Q: The target is the bacterial large ribosomal subunit protein uL10, with this sequence: MKTRLQKKETVKNLKDKLSKSDIVVFSTFARAGEKGLSVAQMSELKKLVKQIGAEYFIAKKTLINVALKEFKKEGVNVYSMDGSMGLTFSDGDSYAIAKKLYEFAKKNPALRFFGALYENNFLNKENFLEMAKMPSRETLIARLLGMMKYPISGLAITINEISKKKATV

The starting minibinder is: DPLARFLLRIYKKQARKLVKEDKEQATMMYIIARNLVIDLEETPGKSKQEKKLLKLFKKMAKFGKRILKAAQ

Co-folded model of the target and the binder:
């Protein structure tokens, strides 16, 4: 059990990491009634993220919540995230860290994601996983056009006509 | 390129709307554009059309990042 001073220092450390990070990934490494990451698996995770300049940091949800409130980040409810909490802090390539974490989690299913703060905007689990998986070019273009509210079939025909002109040369 | 300018204009209009209405979706729209940049930069021997698409998606990603940062 941490003292008041130790809790205050942990919150200060979390706030500093939040301010320096371009992405913060929220995950669990152990859920009630399930086998969590082993000591060896946790050591591997920490080494993996460190190799690309990131850090995996374990803290109690209460301290994470205090740090988020003092950092003035709204809309993140850590108490709805089941299990023991770990945060991945990175100021590097957000795609690279997301991909590395996803690949680790495929081999180590006890690591599960809740989402990420990406430049102070929260991405839910599904959107985080879309970033981490890197769908095909065609899928990415279709998603982008859909978000722009542009009719996909019309643009797909136009892009295909440009590609066909290239292919016949 | 008229098509590229048209698509960029639509992108900017929708990005401005999303930043106000749904910052998560605005962030996803930026991330998708950036992922297209990464995919195309990693493509060896890019065609002329792929180079045009890369230029377009770079402009989209640059705008998306800027407007998200301004809204912090």
């Amino acid at each position: 059990m941490k003292t008041r001073l130790q809790k205050k220092e942990t919150v200060k450390n979390l706030k500093d990491k939040l301010s320096k990070s371009d992405i913060v990934v929220f995950s669990t490494f152990a859920r009630a009634g399930e086998k969590g990451l082993s000591v060896a698996q946790m050591s591997e995770l920490k080494k993996l993220v460190k190799q690309i300049g990131a850090e995996y940091f374990i803290a109690k949800k209460t301290l994470i919540n205090v740090a988020l409130k003092e950092f003035k980040k709204e809309g993140v409810n850590v108490y709805s995230m089941d299990g023991s909490m770990g945060l991945t802090f990175s100021d590097g390539d957000s795609y690279a860290i997301a991909k590395k974490l996803y690949e680790f989690a495929k081999k180590n299913p006890a690591l599960r994601f809740f989402g990420a703060l990406y430049e102070n905007n929260f991405l839910n689990k599904e959107n985080f996983l879309e970033m981490a998986k890197m769908p095909s070019r065609e899928t990415l273009i279709a998603r982008l056009l859909g978000m722009m509210k542009y009719p996909i079939s019309g643009l797909a025909i136009t892009i295909n006509e440009i590609s066909k002109k290239k292919a016949t040369v | 390129d008229p098509l590229a300018r048209f698509l960029l204009r639509i992108y900017k209009k929708q990005a401005r709307k999303l930043v106000k209405e749904d910052k998560e979706q605005a962030t996803m729209m930026y991330i998708i554009a950036r992922n297209l940049v990464i995919d195309l930069e990693e493509t060896p021997g890019k065609s002329k059309q792929e180079k045009k698409l890369l230029k377009l998606f770079k402009k989209m990603a640059k705008f998306g990042k800027r407007i998200l940062k301004a809204a912090q």

A: All structures and binding outcomes here are predictions from modelled complexes, not measurements.

Q: What happens to binding when the binder carries L3K?

A: Predicted binding stays level. Leu3, in the binder's first helix, rests against target Leu155, whereas lysine only grazes target Thr158. That hydrophobic contact appears dispensable. The starting design remains the parent sequence, the best so far, on which each candidate is built.

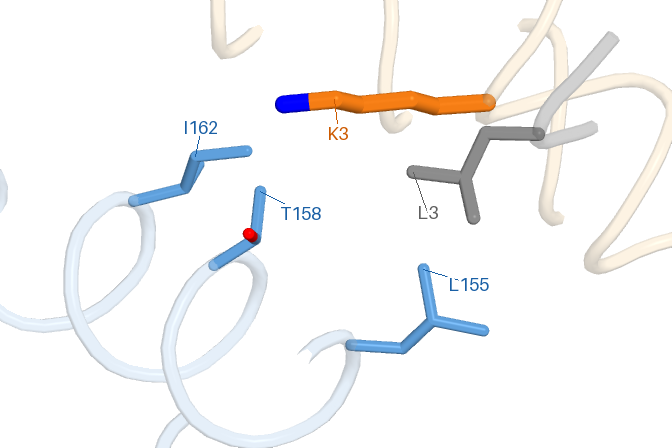
L3K is shown near Leu155, Thr158 and Ile162, with the old side chain gray, the new one orange and target residues blue. In every panel, a dashed line is a polar contact in that particular model; the text counts only contacts that most of the models share.

Q: Should F6L go into affinity maturation?

A: It is optional, since modelled binding seems unaffected. Phe6, also in the first helix, lies against target Tyr150, and the smaller leucine finds no steady partner. Binder Leu7 picks up target Met148 and Tyr150, which may compensate. The mutation is not kept.

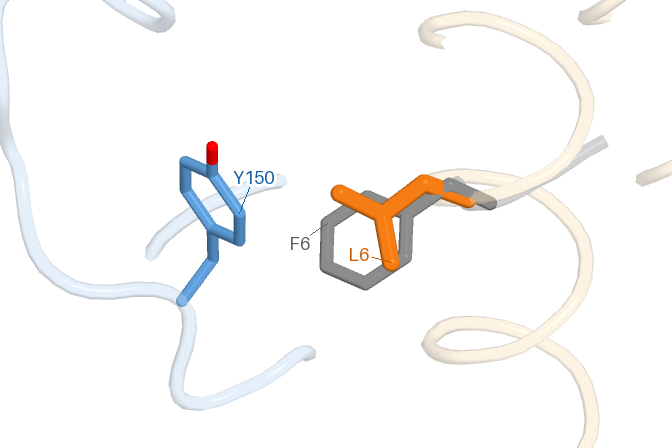
F6L is shown with target Tyr150.

Q: With F6L and I32M together, does the binder become less sticky?

A: No, it is predicted to be equally sticky. Leu6 again lacks a stable contact. In the second helix, Ile32 meets target Leu140, Arg143 and Leu144; methionine keeps the leucines and trades Arg143 for Glu130. One hydrophobic side chain seems to stand in for another, and the parent sequence is unchanged.

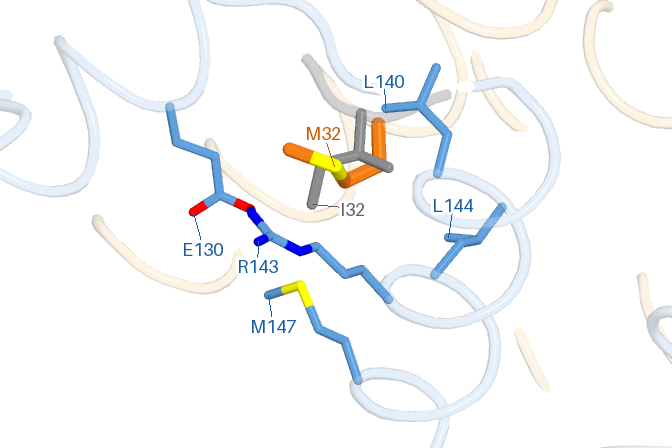
I32M is shown among target Glu130, Leu140, Arg143, Leu144 and Met147.

Q: What does K23Q do to binding?

A: Binding probably holds level in the model. Lys23, early in the second helix, leans on target Asn121, which glutamine hardly reaches. Neither that contact nor the positive charge seems important, and the mutation is left out.

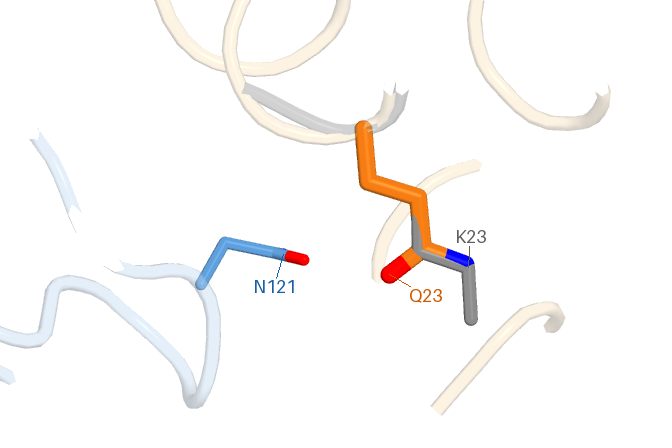
K23Q is shown beside target Asn121.

Q: Should M28F and I31V go forward as a pair?

A: They are optional, with no predicted change in binding. In the second helix, Met28 touches target Leu123, Asn127 and Glu130; phenylalanine gives up Leu123 but reaches Arg143 and Met147. Valine at 31 keeps isoleucine's partners, target Tyr118 and Met131. Binder Glu24 loses its hydrogen bond to target Asn127, so gains and losses may cancel. The pair is not adopted.

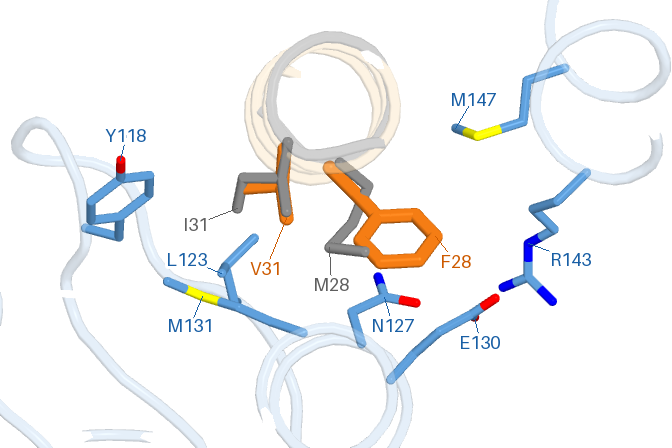
M28F and I31V are shown with target Tyr118, Leu123, Asn127, Glu130, Met131, Arg143 and Met147.

Q: Does D39I make the binder less sticky?

A: No, the prediction is that it becomes stickier. Asp39, late in the second helix, forms a salt bridge with target Arg137. Isoleucine gives that up, but still lies against the arginine and adds target Tyr95. Hydrogen bonds from binder Arg34 and Thr43 disappear too, so nonpolar packing here plausibly outweighs the lost polar interactions. D39I joins the parent sequence.

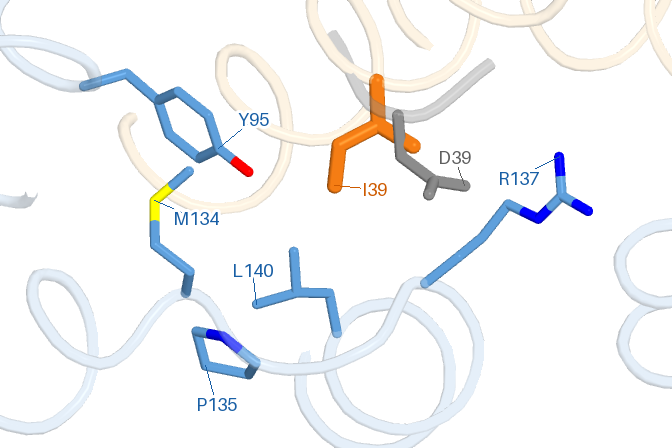
D39I is shown with target Tyr95, Met134, Pro135, Arg137 and Leu140.

Q: How does binding respond to Q14D?

A: Predicted binding deteriorates sharply. Gln14, in the first helix, hydrogen-bonds to the backbone of target Met147 and sits against Met148. The shorter aspartate still touches Met148 but bonds to the Lys149 backbone instead, while binder Leu7 and Met60 both lose Met148. The likely costs are the lost glutamine bond and a charge beside a hydrophobic cluster. Gln14 stays.

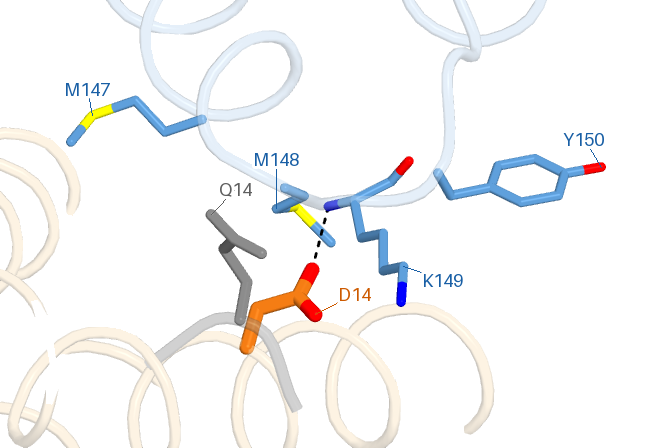
Q14D is shown with target Met147, Met148, Lys149 and Tyr150.

Q: Does I38N belong in affinity maturation?

A: No, it seems to undermine modelled binding. Ile38, in the second helix, rests on the target's Tyr95, whereas asparagine only brushes that residue and Asp93. A polar amide is presumably a poor substitute for a hydrocarbon surface against tyrosine, so Ile38 is retained.

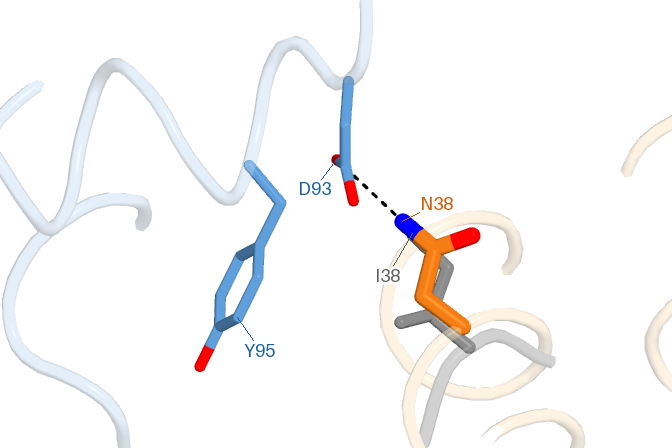
I38N is shown near target Asp93 and Tyr95.

Q: Is a candidate with L3I and Q25L less sticky?

A: Yes, it is predicted to be far less sticky. Leu3 has no steady contact in the current parent sequence, and isoleucine reaches target Thr158 and Ile162. In the second helix, Gln25 and its leucine replacement both touch target Met147. Elsewhere, binder Leu7 loses target Met148 and binder Met28 loses target Leu123. These shifts hardly explain so large a drop, and neither mutation can be singled out. Both are discarded.

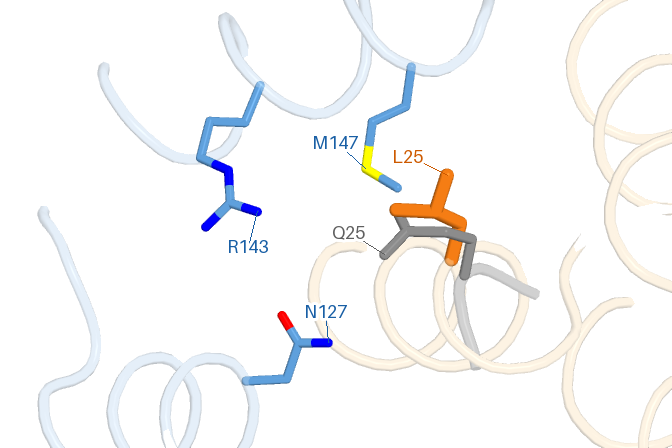
Q25L is shown with target Asn127, Arg143 and Met147.

Q: What happens to binding with M28T?

A: It probably deteriorates, according to the model. Met28 now spans target Leu123, Asn127, Met131 and Met147. Threonine hydrogen-bonds to Asn127 and keeps Met147, but loses the others. Binder Glu24 also loses its hydrogen bonds to target Asn127 and the Asn124 backbone. Since phenylalanine was tolerated alongside I31V, this position seems to need a large nonpolar side chain. Met28 stays.

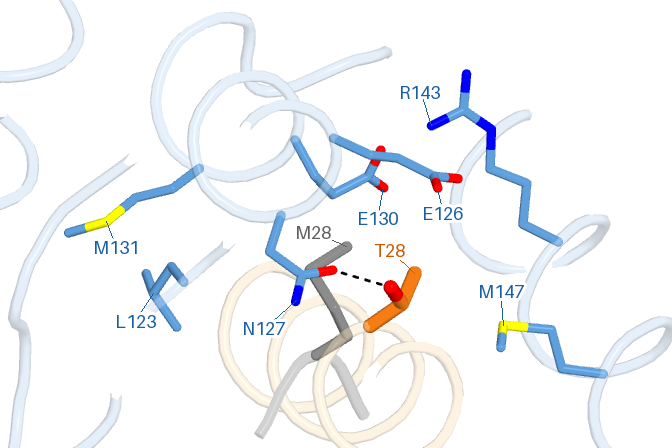
M28T is shown among target Leu123, Glu126, Asn127, Glu130, Met131, Arg143 and Met147.

Q: Should I31V and I32Y be taken forward together?

A: Yes, they seem to boost predicted binding. Valine at 31 keeps target Tyr118 and Met131 but releases Leu123. Ile32 touches target Met131, Leu140, Arg143 and Leu144; tyrosine keeps Leu140 and Arg143, reaches Met147 and hydrogen-bonds to Glu130. A ring with a hydroxyl tip suits this mix of greasy and charged neighbours, though this candidate alone cannot divide the credit. Both mutations enter the parent sequence.

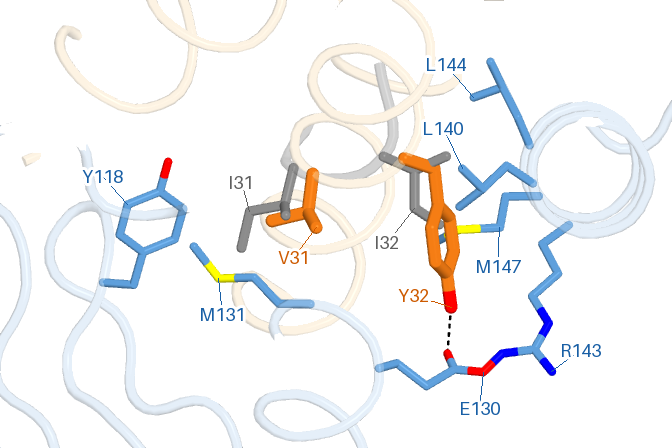
I32Y and I31V are shown with target Tyr118, Glu130, Met131, Leu140, Arg143, Leu144 and Met147.

Q: Does the binder lose stickiness with L68V?

A: Yes, it is expected to be less sticky. Leu68, in the third helix, lies against target Glu119, while the shorter valine only skims Glu119 and Asn121. Binder Tyr32 also loses its hydrogen bond to target Glu130, although binder Tyr30 and Arg34 gain bonds elsewhere. Valine's shorter reach and poorer fit in helices may both contribute. Leu68 is kept.

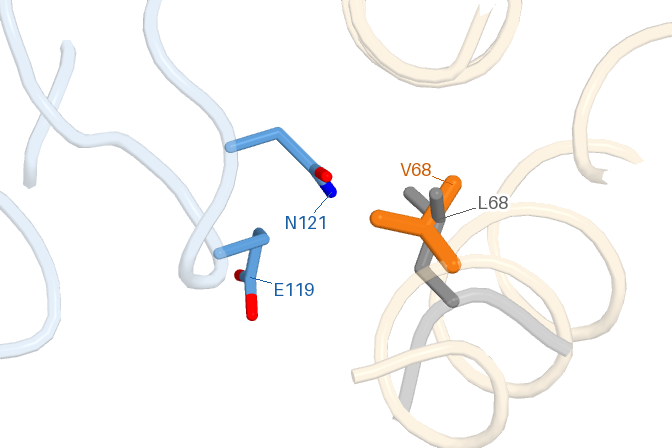
L68V is shown near target Glu119 and Asn121.

Q: What becomes of binding when the binder carries N35M?

A: Predicted binding improves greatly. Asn35, in the second helix, touches target Met134 and Leu140. Methionine keeps both and extends to Tyr95, Met131 and Pro135. This patch is largely hydrophobic, so replacing an amide with a flexible nonpolar chain probably fills it better and avoids burying polar atoms. N35M is added to the parent sequence.

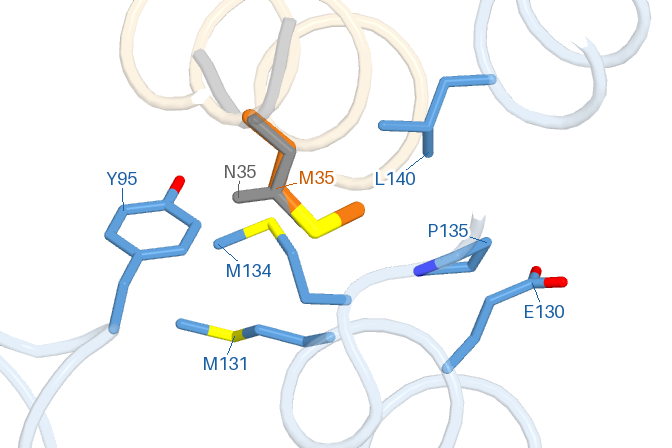
N35M is shown among target Tyr95, Glu130, Met131, Met134, Pro135 and Leu140.

Q: Should V31I, which restores the original residue, be included?

A: It is optional, as computed binding seems unaffected. Val31 contacts target Tyr118 and Met131, and isoleucine adds Tyr95 and Leu123 without evident benefit. Because either residue serves here, the earlier paired gain probably came mainly from I32Y. The parent sequence keeps Val31.

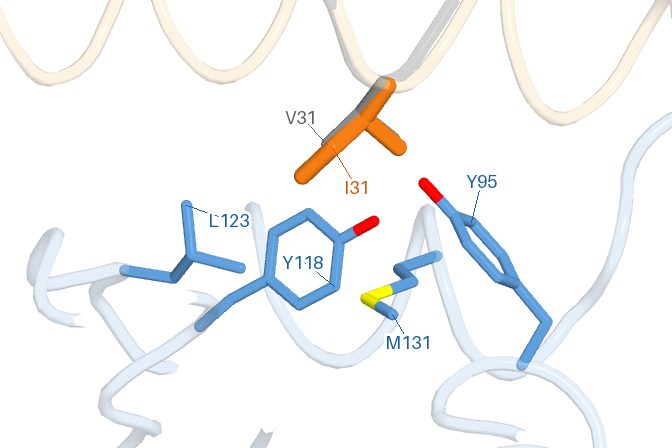
V31I is shown with target Tyr95, Tyr118, Leu123 and Met131.

Q: Does M35L leave the binder less sticky?

A: No, it is equally sticky in the predictions. Leucine retains target Tyr95, Met134 and Leu140, while giving up methionine's contacts with Met131 and Pro135. The advantage over asparagine therefore seems to come from hydrophobic bulk rather than anything peculiar to methionine. Met35 remains.

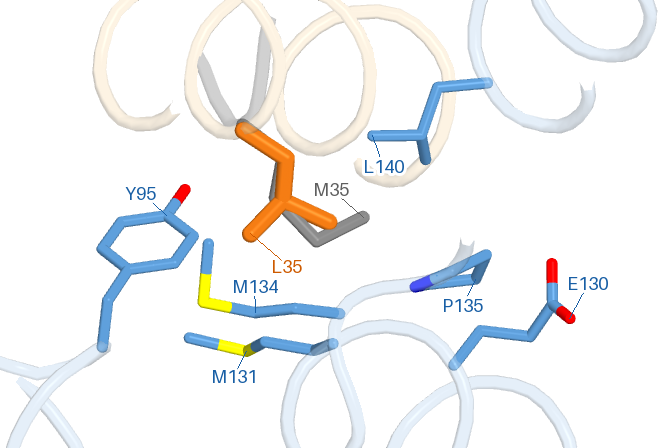
M35L is shown with target Tyr95, Glu130, Met131, Met134, Pro135 and Leu140.

Q: What happens to binding with F6L in the current parent sequence?

A: Modelled binding again stays level. Phe6 rests against target Tyr150, and leucine makes only glancing contact. The aromatic ring seems dispensable in this background too, and the mutation is not taken up.

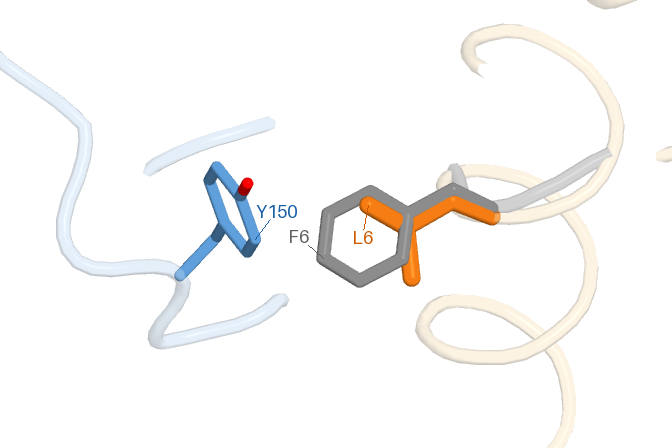
F6L is shown beside target Tyr150.

Q: Which design is best overall?

A: It is the one carrying I31V, I32Y, N35M and D39I. It has a confidently modelled interface and is predicted to bind far better than the start.

Its sequence is: DPLARFLLRIYKKQARKLVKEDKEQATMMYVYARMLVIILEETPGKSKQEKKLLKLFKKMAKFGKRILKAAQ

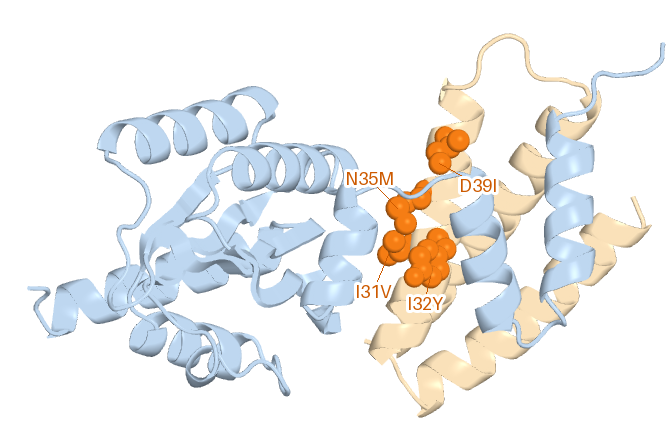
The final complex is shown with the target pale blue, the binder pale orange and the side chains that differ from the start as orange spheres.

Q: What does this target want from a binder?

A: The predictions favor a largely hydrophobic face on the binder's second helix. That means methionine or leucine at 35, against target Tyr95, Met134 and Leu140; isoleucine at 38 beside target Tyr95; and isoleucine over aspartate at 39, along target Arg137. Position 28 prefers a large nonpolar residue, 31 accepts valine or isoleucine, and 32 appears best as tyrosine, reaching target Glu130.

On the other helices, they favor Gln14, bonded to the backbone of target Met147 beside the hydrophobic contacts around Met148, and leucine over valine at 68. Binder positions 6 and 23 tolerate the changes tried, and 3 accepts lysine. The predictions argue against aspartate at 14, small polar residues at 28, 35 and 38, and the combination of L3I with Q25L.